Designing a minibinder for a DUF4377 domain-containing protein

How does a binder cover exposed hydrophobic side chains when charged and polar groups lie all around them? That is the problem posed by a patch of strands and loops on a DUF4377 domain-containing protein from unclassified Limnohabitans. Every structure and binding effect described here is computed, and none is measured.

The target sequence: MFIRLFLSSLLFISIQANAGICTREYAPVCGQLPHQSQTFSNRCMMKDAGASWVSDGECPAAHSNAPAKDITLTVAAHDVACMGAAPMRCLQVKEGKALTWSNFYSPIEGFTFTPGVQYKLLVRATPTANPPADMADTRYQLVRVLSRQPTPP

The starting binder, 67 residues long: QSVKDQLSPEELAEYKYIIDLLVDMGDVENKQDLRDFLYALIKENGLNVDFEEFYEIMLEEMYKKKQ

Here is the predicted structure of the unmutated complex.
């Protein structure tokens, strides 16, 4: 009986251990997340964050006169280290009933994150017409905390 | 306390707007989702309203939205 053919899972374990390692090469790309576009330092970092490729190079400035819109965000009780164009901390968010958390690469103005508390927020997303080169293309403002739920330690 | 005694028409409209948004975004899909959300909302805002009355008002709103 060939149970030893499943020793290929040891090779998969080795491959999995290397799957999250990206070079430090700066070859920027623009990636799309469920709630925002984001400049990543390279394609590997973009794929590691789970973003879909939009274009090579930094994300273009948003040139939208679209009105602000209100969204709801669920914010996990913990943030994470993440890599945008540079190392940073990301909130972990869900929009609606999404099954997985996604990195959120923007501040939410007026919101103070408390580790250990899960939030549901009403947030106003305002596209920024012709932003300066180093400014985000969407402004997120807290409208209301809809709920907060402490998580067990 | 009765909802109409505790909330102005403007406040009630704001909560209806929030319910409409939650339905549109898929946060609230059924009666249980609505109850869970309203319980948390009442607690967060310190509302002194009768839960079942508030639920029935927002349930009506949810079903109007799905028309």
């Amino acid at each position: 009986m060939f149970i030893r053919l499943f020793l290929s899972s040891l090779l998969f374990i080795s491959i999995q251990a290397n799957a999250g390692i990206c070079t430090r090469e700066y070859a920027p790309v623009c990636g799309q997340l469920p709630h925002q576009s984001q400049t990543f330092s390279n394609r590997c970092m973009m794929k590691d964050a789970g973003a879909s490729w939009v274009s090579d190079g930094e994300c273009p400035a948003a040139h939208s006169n679209a009105p602000a819109k209100d969204i709801t965000l669920t914010v996990a009780a913990h943030d994470v280290a993440c890599m945008g164009a540079a190392p940073m901390r990301c909130l972990q968010v869900k929009e609606g009933k999404a099954l997985t958390w996604s990195n959120f690469y923007s501040p939410i103005e007026g919101f103070t994150f408390t580790p250990g508390v899960q939030y549901k927020l009403l947030v106003r997303a305002t596209p920024t017409a012709n932003p300066p080169a180093d400014m985000a293309d969407t402004r997120y403002q807290l409208v209301r905390v809809l709920s907060r739920q402490p998580t067990p330690p | 306390q009765s909802v109409k005694d505790q909330l102005s028409p403007e406040e009630l409209a704001e909560y209806k707007y929030i319910i409409d948004l939650l339905v549109d975004m898929g946060d609230v899909e059924n009666k249980q989702d609505l109850r869970d959300f309203l319980y948390a909302l009442i607690k967060e805002n310190g509302l002194n309203v009768d839960f079942e009355e508030f639920y029935e008002i927002m349930l009506e709103e949810m079903y109007k939205k799905k028309q």

The binder meets the target with two helices and the loop between them. Its Ile18, Phe37 and Leu41 gather around the target's Leu146, while its acidic residues pair with the target's Lys97, Lys120, Arg144 and Arg148. Each step alters the template, meaning the best design so far, and is compared with it.

What does E29K, a charge reversal in the binder's loop, do? The modelled interaction gets much weaker. Glu29 rests against the target's Lys97, whereas the variant cannot be placed reliably on the target. Repulsion between the two lysines is a plausible cause. The template is unchanged.

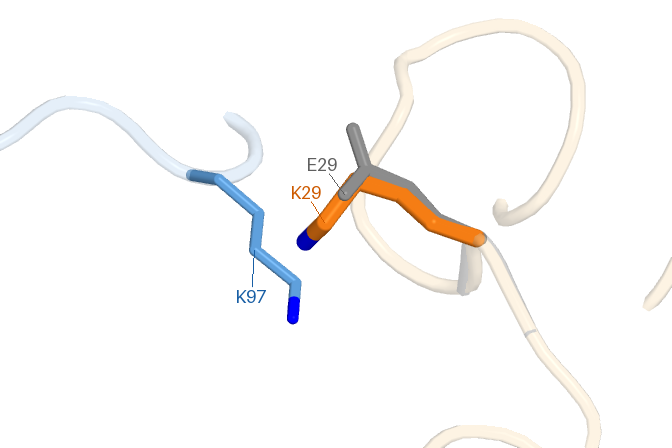
E29K overlaid on the template's pose near the target's Lys97, with the old side chain gray, the new one orange and target residues blue. Dashes in these pictures mark polar contacts in a single prediction; the text goes by what most predictions agree on, which may be fewer bonds.

How does L41M fare in the second helix? The computed effect is neutral, and leucine stays. Leu41 sits against the target's Leu146, which the more flexible methionine only grazes, apparently at little cost.

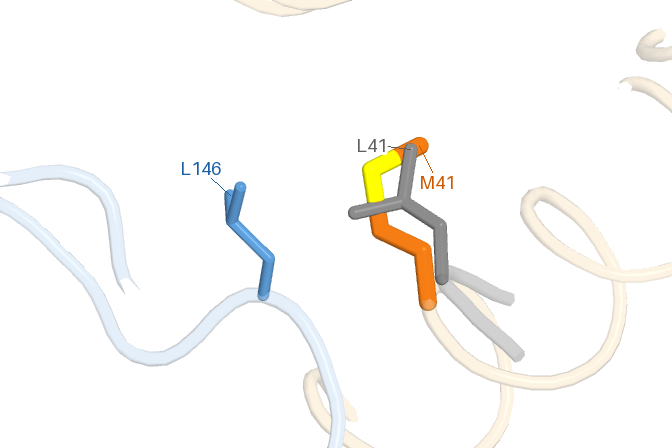
L41M beside the target's Leu146.

What about I18N+L41P, with one change in each helix? The pair is computed to be strongly unfavorable and is dropped. Both original side chains touch the target's Leu146, and the variant has no dependable bound arrangement. Asparagine brings a polar group into a hydrophobic cluster and proline tends to break helices, so either could be responsible.

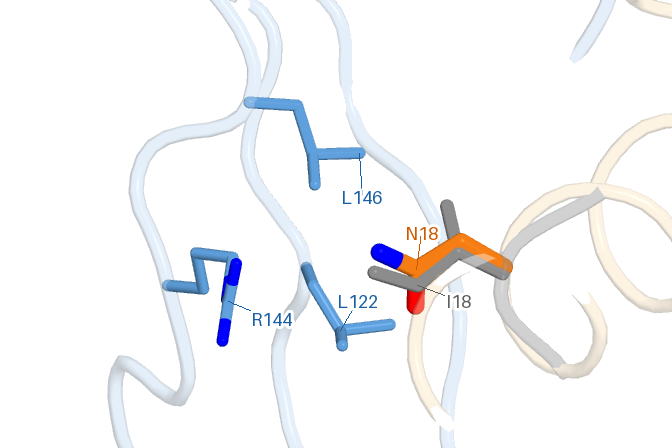
I18N overlaid on the template's pose, with the target's Leu122, Arg144 and Leu146.

And if the same positions stay hydrophobic, as in I18W+L41V? The modelled interaction again gets far weaker, so the template stands. No trustworthy placement emerges to show what becomes of the contacts with the target's Leu146. Tryptophan may crowd the site, or valine may be too short and a poor helix former.

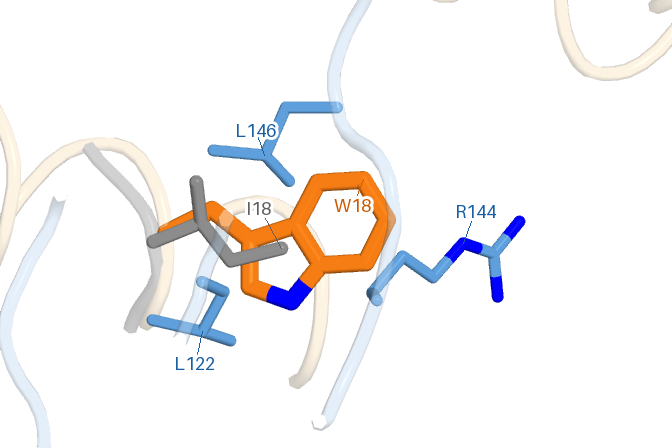
I18W with the target's Leu122, Arg144 and Leu146.

Does one extra methylene in the second helix, N45Q, matter? Yes, the modelled interaction gets stronger, and this variant becomes the template. Asn45 hydrogen-bonds to the target's Arg144. Gln45 keeps that bond, lies against the arginine and adds a hydrogen bond to the backbone of the target's Val145. The added length probably brings the amide within reach of the strand.

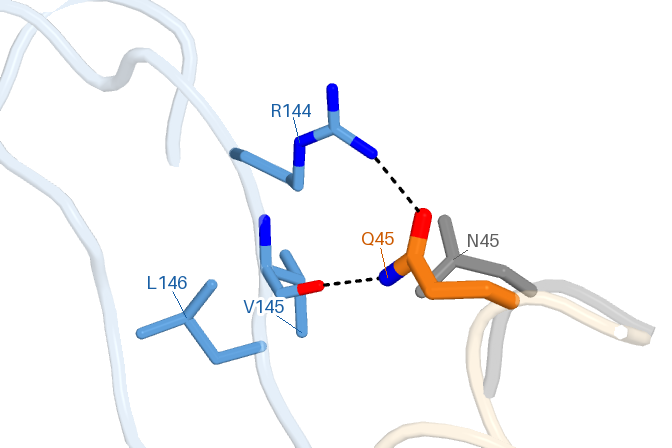
N45Q with the target's Arg144, Val145 and Leu146.

What happens when F37V removes a ring from the second helix? The modelled interaction holds about level, and Phe37 is retained. The ring touches the target's Lys120 and Leu146, while valine makes no lasting contact. Elsewhere, binder Ile18 gains the target's Arg144 and binder Met25 loses the target's Thr72. These contacts do not readily explain why the cost is so small.

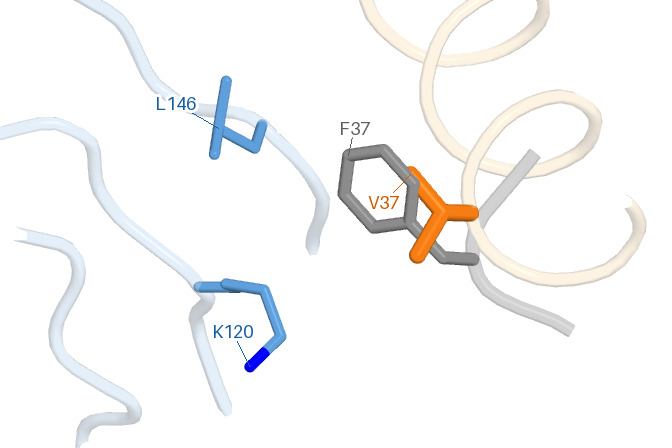
F37V with the target's Lys120 and Leu146.

Where does L21I+E29D, in the first helix and the loop, lead? It is computed to be favorable, and both changes enter the template. Leu21 touches the target's Asp70, Ile71 and Thr72, and Ile21 keeps the first two. Asp29 forms a salt bridge with the target's Lys97, where Glu29 only leaned on it. The charge pair is a tempting explanation, but this step cannot separate the two changes.

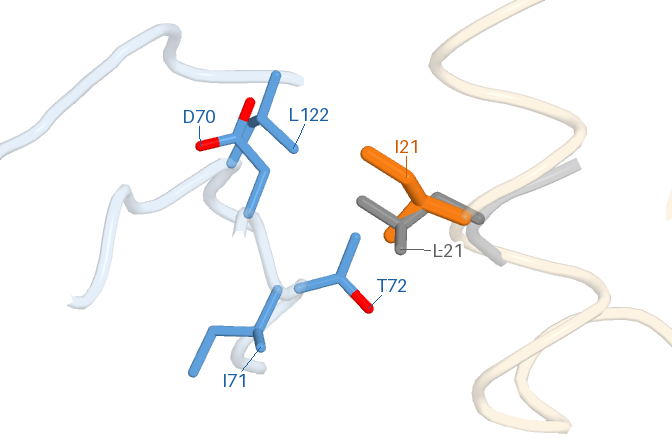
L21I with the target's Asp70, Ile71, Thr72 and Leu122.

What does a polar side chain do in the first helix, as in M25N? It makes little computed difference, so methionine remains. Met25 lies across the target's Ile71, Thr72 and Glu95. Asparagine loses Ile71, keeps Glu95 and hydrogen-bonds to Thr72, perhaps a fair exchange for the lost packing.

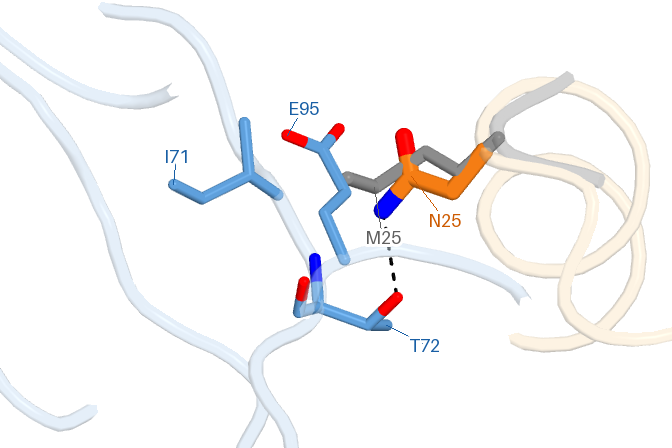
M25N with the target's Ile71, Thr72 and Glu95.

How does the second helix take the aromatic change L41F? The modelled interaction gets stronger, and Phe41 is carried forward. Like leucine, it contacts the target's Leu146. Binder Ile21 now reaches the target's Leu122, while the target's Arg144 loses a hydrogen bond from binder Tyr15 and its packing with binder Gln45. The broad ring may cover the hydrophobic patch more fully than leucine or methionine does.

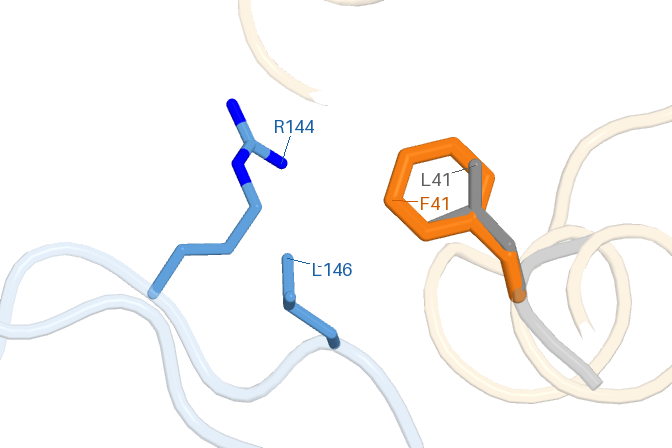
L41F with the target's Arg144 and Leu146.

What if I21L now restores the earlier leucine? The computed result is about the same, and Ile21 stays. Isoleucine touches the target's Ile71 and Leu122, whereas leucine touches Asp70, and binder Gln45 settles back against the target's Arg144. This hints that E29D mattered more in the earlier pair, though the template has changed since.

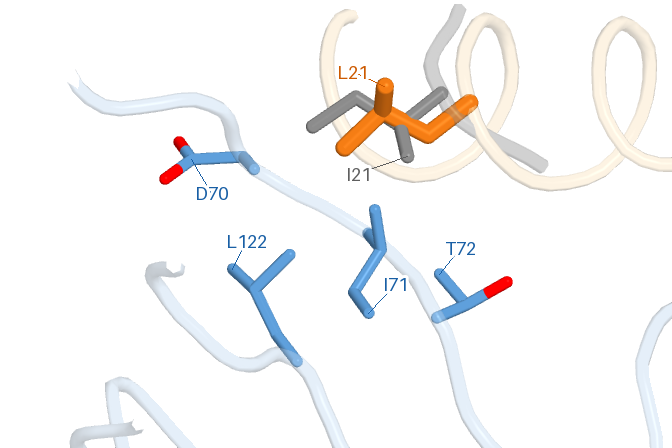
I21L with the target's Asp70, Ile71, Thr72 and Leu122.

What follows from two more rings in the second helix, E44F+Q45W? The modelled interaction gets much weaker, and neither is kept. Phe44 still touches the target's Val145, Ser147 and Arg148, but lacks the glutamate's contact with Leu146 and its salt bridge to Arg148. Trp45 lies on the target's Arg144 and Val145 and keeps the backbone bond, but loses the hydrogen bond to Arg144. Nonpolar contact seems a poor substitute for polar partners to these arginines, though neither change is tested alone.

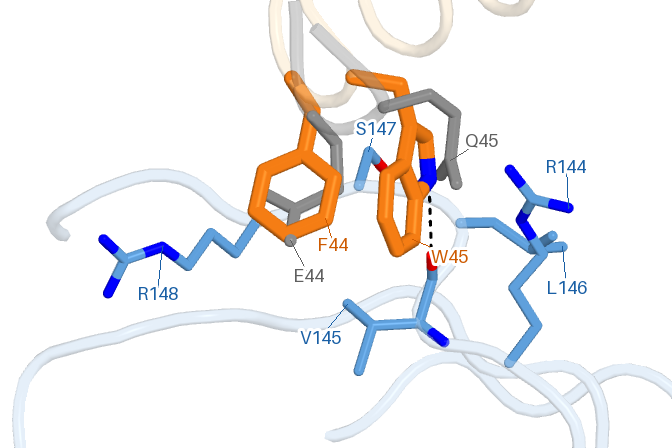
E44F+Q45W along the target's residues Arg144 to Arg148.

How does the loop respond to D27I? The change is computed to be unfavorable and is set aside. Asp27 hydrogen-bonds to the target's Thr72 and the backbone of Gly96, and forms a salt bridge with Lys120. Isoleucine merely touches Gly96. Binder Gln45 gains packing with the target's Arg144 and binder Ile21 loses the target's Leu122, but the missing polar network is the likelier cause.

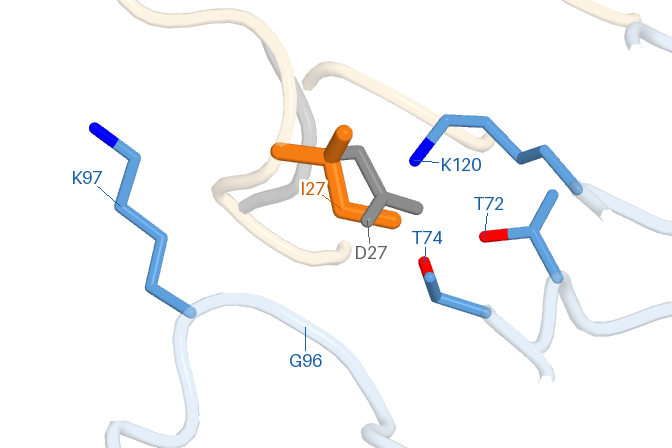
D27I with the target's Thr72, Thr74, Gly96, Lys97 and Lys120.

Does a longer amide in the first helix, M25Q, shift the balance? The modelled interaction is essentially unchanged, as is the template. Glutamine keeps methionine's contacts with the target's Ile71 and Thr72, loses Glu95, and hydrogen-bonds to both the side chain and backbone of Thr72. Contact with the target's Leu122 passes from binder Ile21 to Ile18, and binder Gln45 leans on the target's Arg144. Extra hydrogen bonds may bring little when they replace bonds to water.

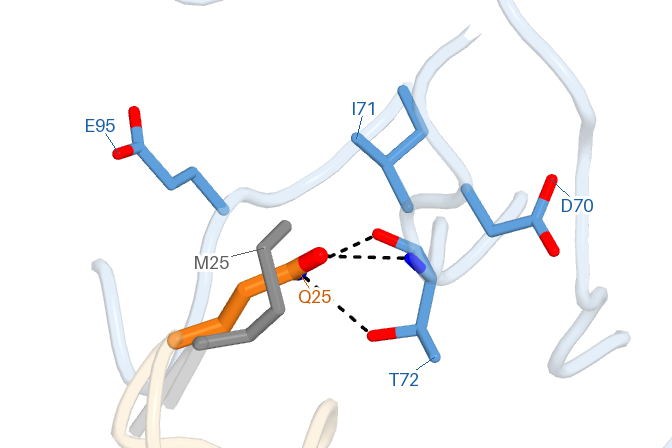
M25Q with the target's Asp70, Ile71, Thr72 and Glu95.

What comes of adding bulk to both helices with M25Y+A40L? The pair is computed to be neutral and is not adopted. Of methionine's partners on the target, Tyr25 keeps only Ile71. Ala40 just brushes the target's Leu146 and Ser147, while Leu40 rests on Ser147 and Gln149. A loss and a gain may cancel, or both may be minor.

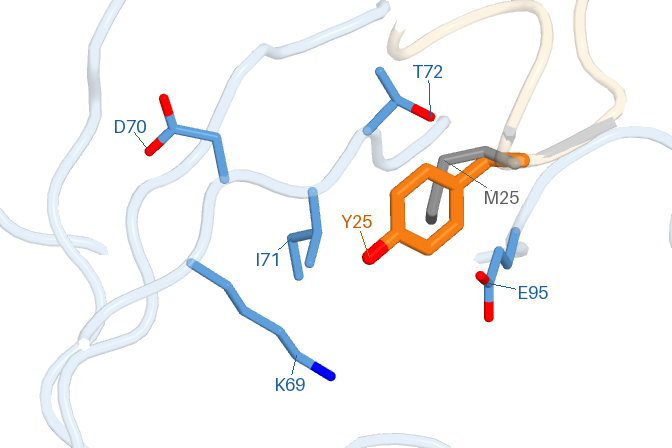
M25Y with the target's Lys69, Asp70, Ile71, Thr72 and Glu95.

And I18Y+L22V, which enlarges one first-helix residue and shrinks another? The modelled interaction stays much as it was, so the template stands. Ile18 touches the target's Leu146, and Tyr18 extends this to Leu122 and Arg144, with a hydrogen bond to the arginine. Val22 only skims the target's Thr72 and Leu146, where Leu22 sat against Thr72. Position 18 can therefore hold a ring, at least in this combination.

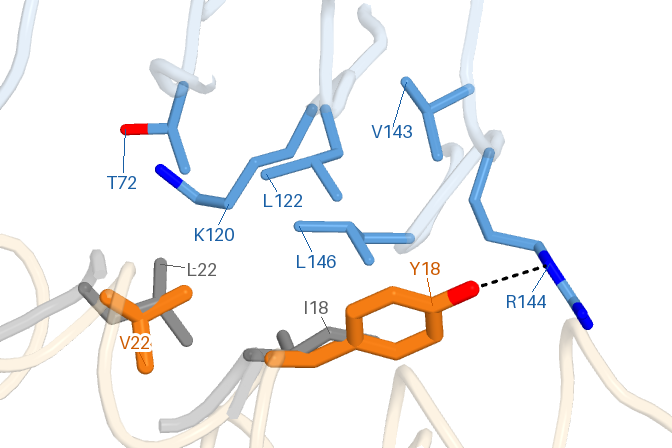
I18Y+L22V with the target's Thr72, Lys120, Leu122, Val143, Arg144 and Leu146.

What is the effect of shortening a first-helix acid with E14D? The computed outcome is about even, and glutamate is kept. Glu14 forms a salt bridge with the target's Arg144, which aspartate hardly reaches, suggesting that this particular bridge contributes little.

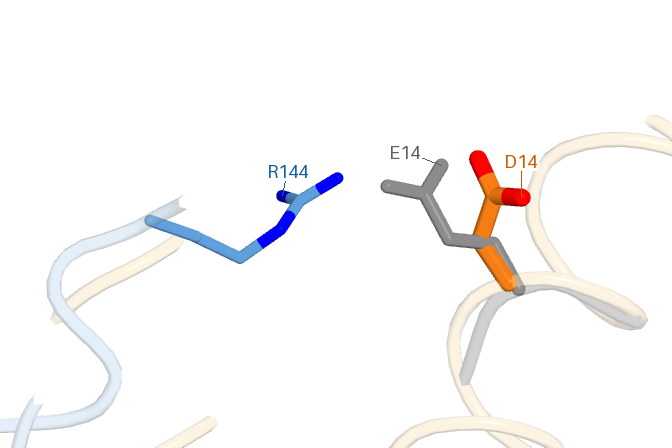
E14D beside the target's Arg144.

The best design of the series carries L21I+E29D+L41F+N45Q. Its modelled interaction is far stronger than that of the start, and its interface is predicted with confidence.

Its sequence: QSVKDQLSPEELAEYKYIIDILVDMGDVDNKQDLRDFLYAFIKEQGLNVDFEEFYEIMLEEMYKKKQ

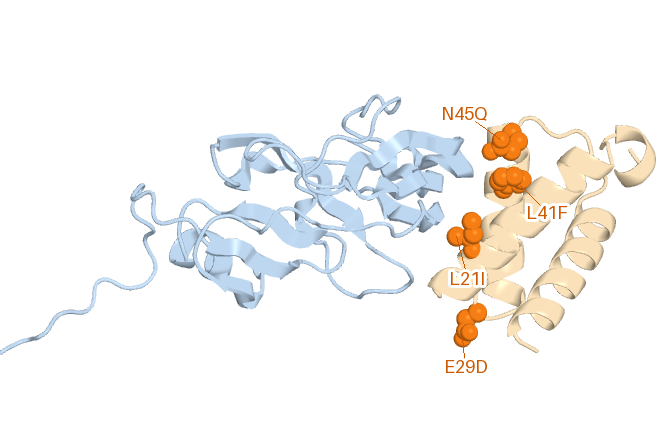
The final complex, with the target pale blue, the binder pale orange and the side chains that differ from the start as orange spheres.

What, then, does this target want from a binder? The predictions favor a hydrophobic cluster over the target's Leu146, built from binder Ile18, Phe37 and Phe41, with phenylalanine preferred to leucine or methionine at 41. Around it they favor polar partners: binder Gln45 for the target's Arg144 and Val145 backbone, binder Asp27 for the target's Thr72, Gly96 and Lys120, and probably binder Glu44 for the target's Arg148. An acid also suits binder position 29, although in the final model it is binder Asp33 that bridges to the target's Lys97.

Binder positions 14, 21, 25 and 37 tolerate the alternatives tried. The predictions argue against lysine at 29, a hydrophobic residue such as isoleucine at 27, rings at both 44 and 45, and the pairs I18N+L41P and I18W+L41V in the central cluster.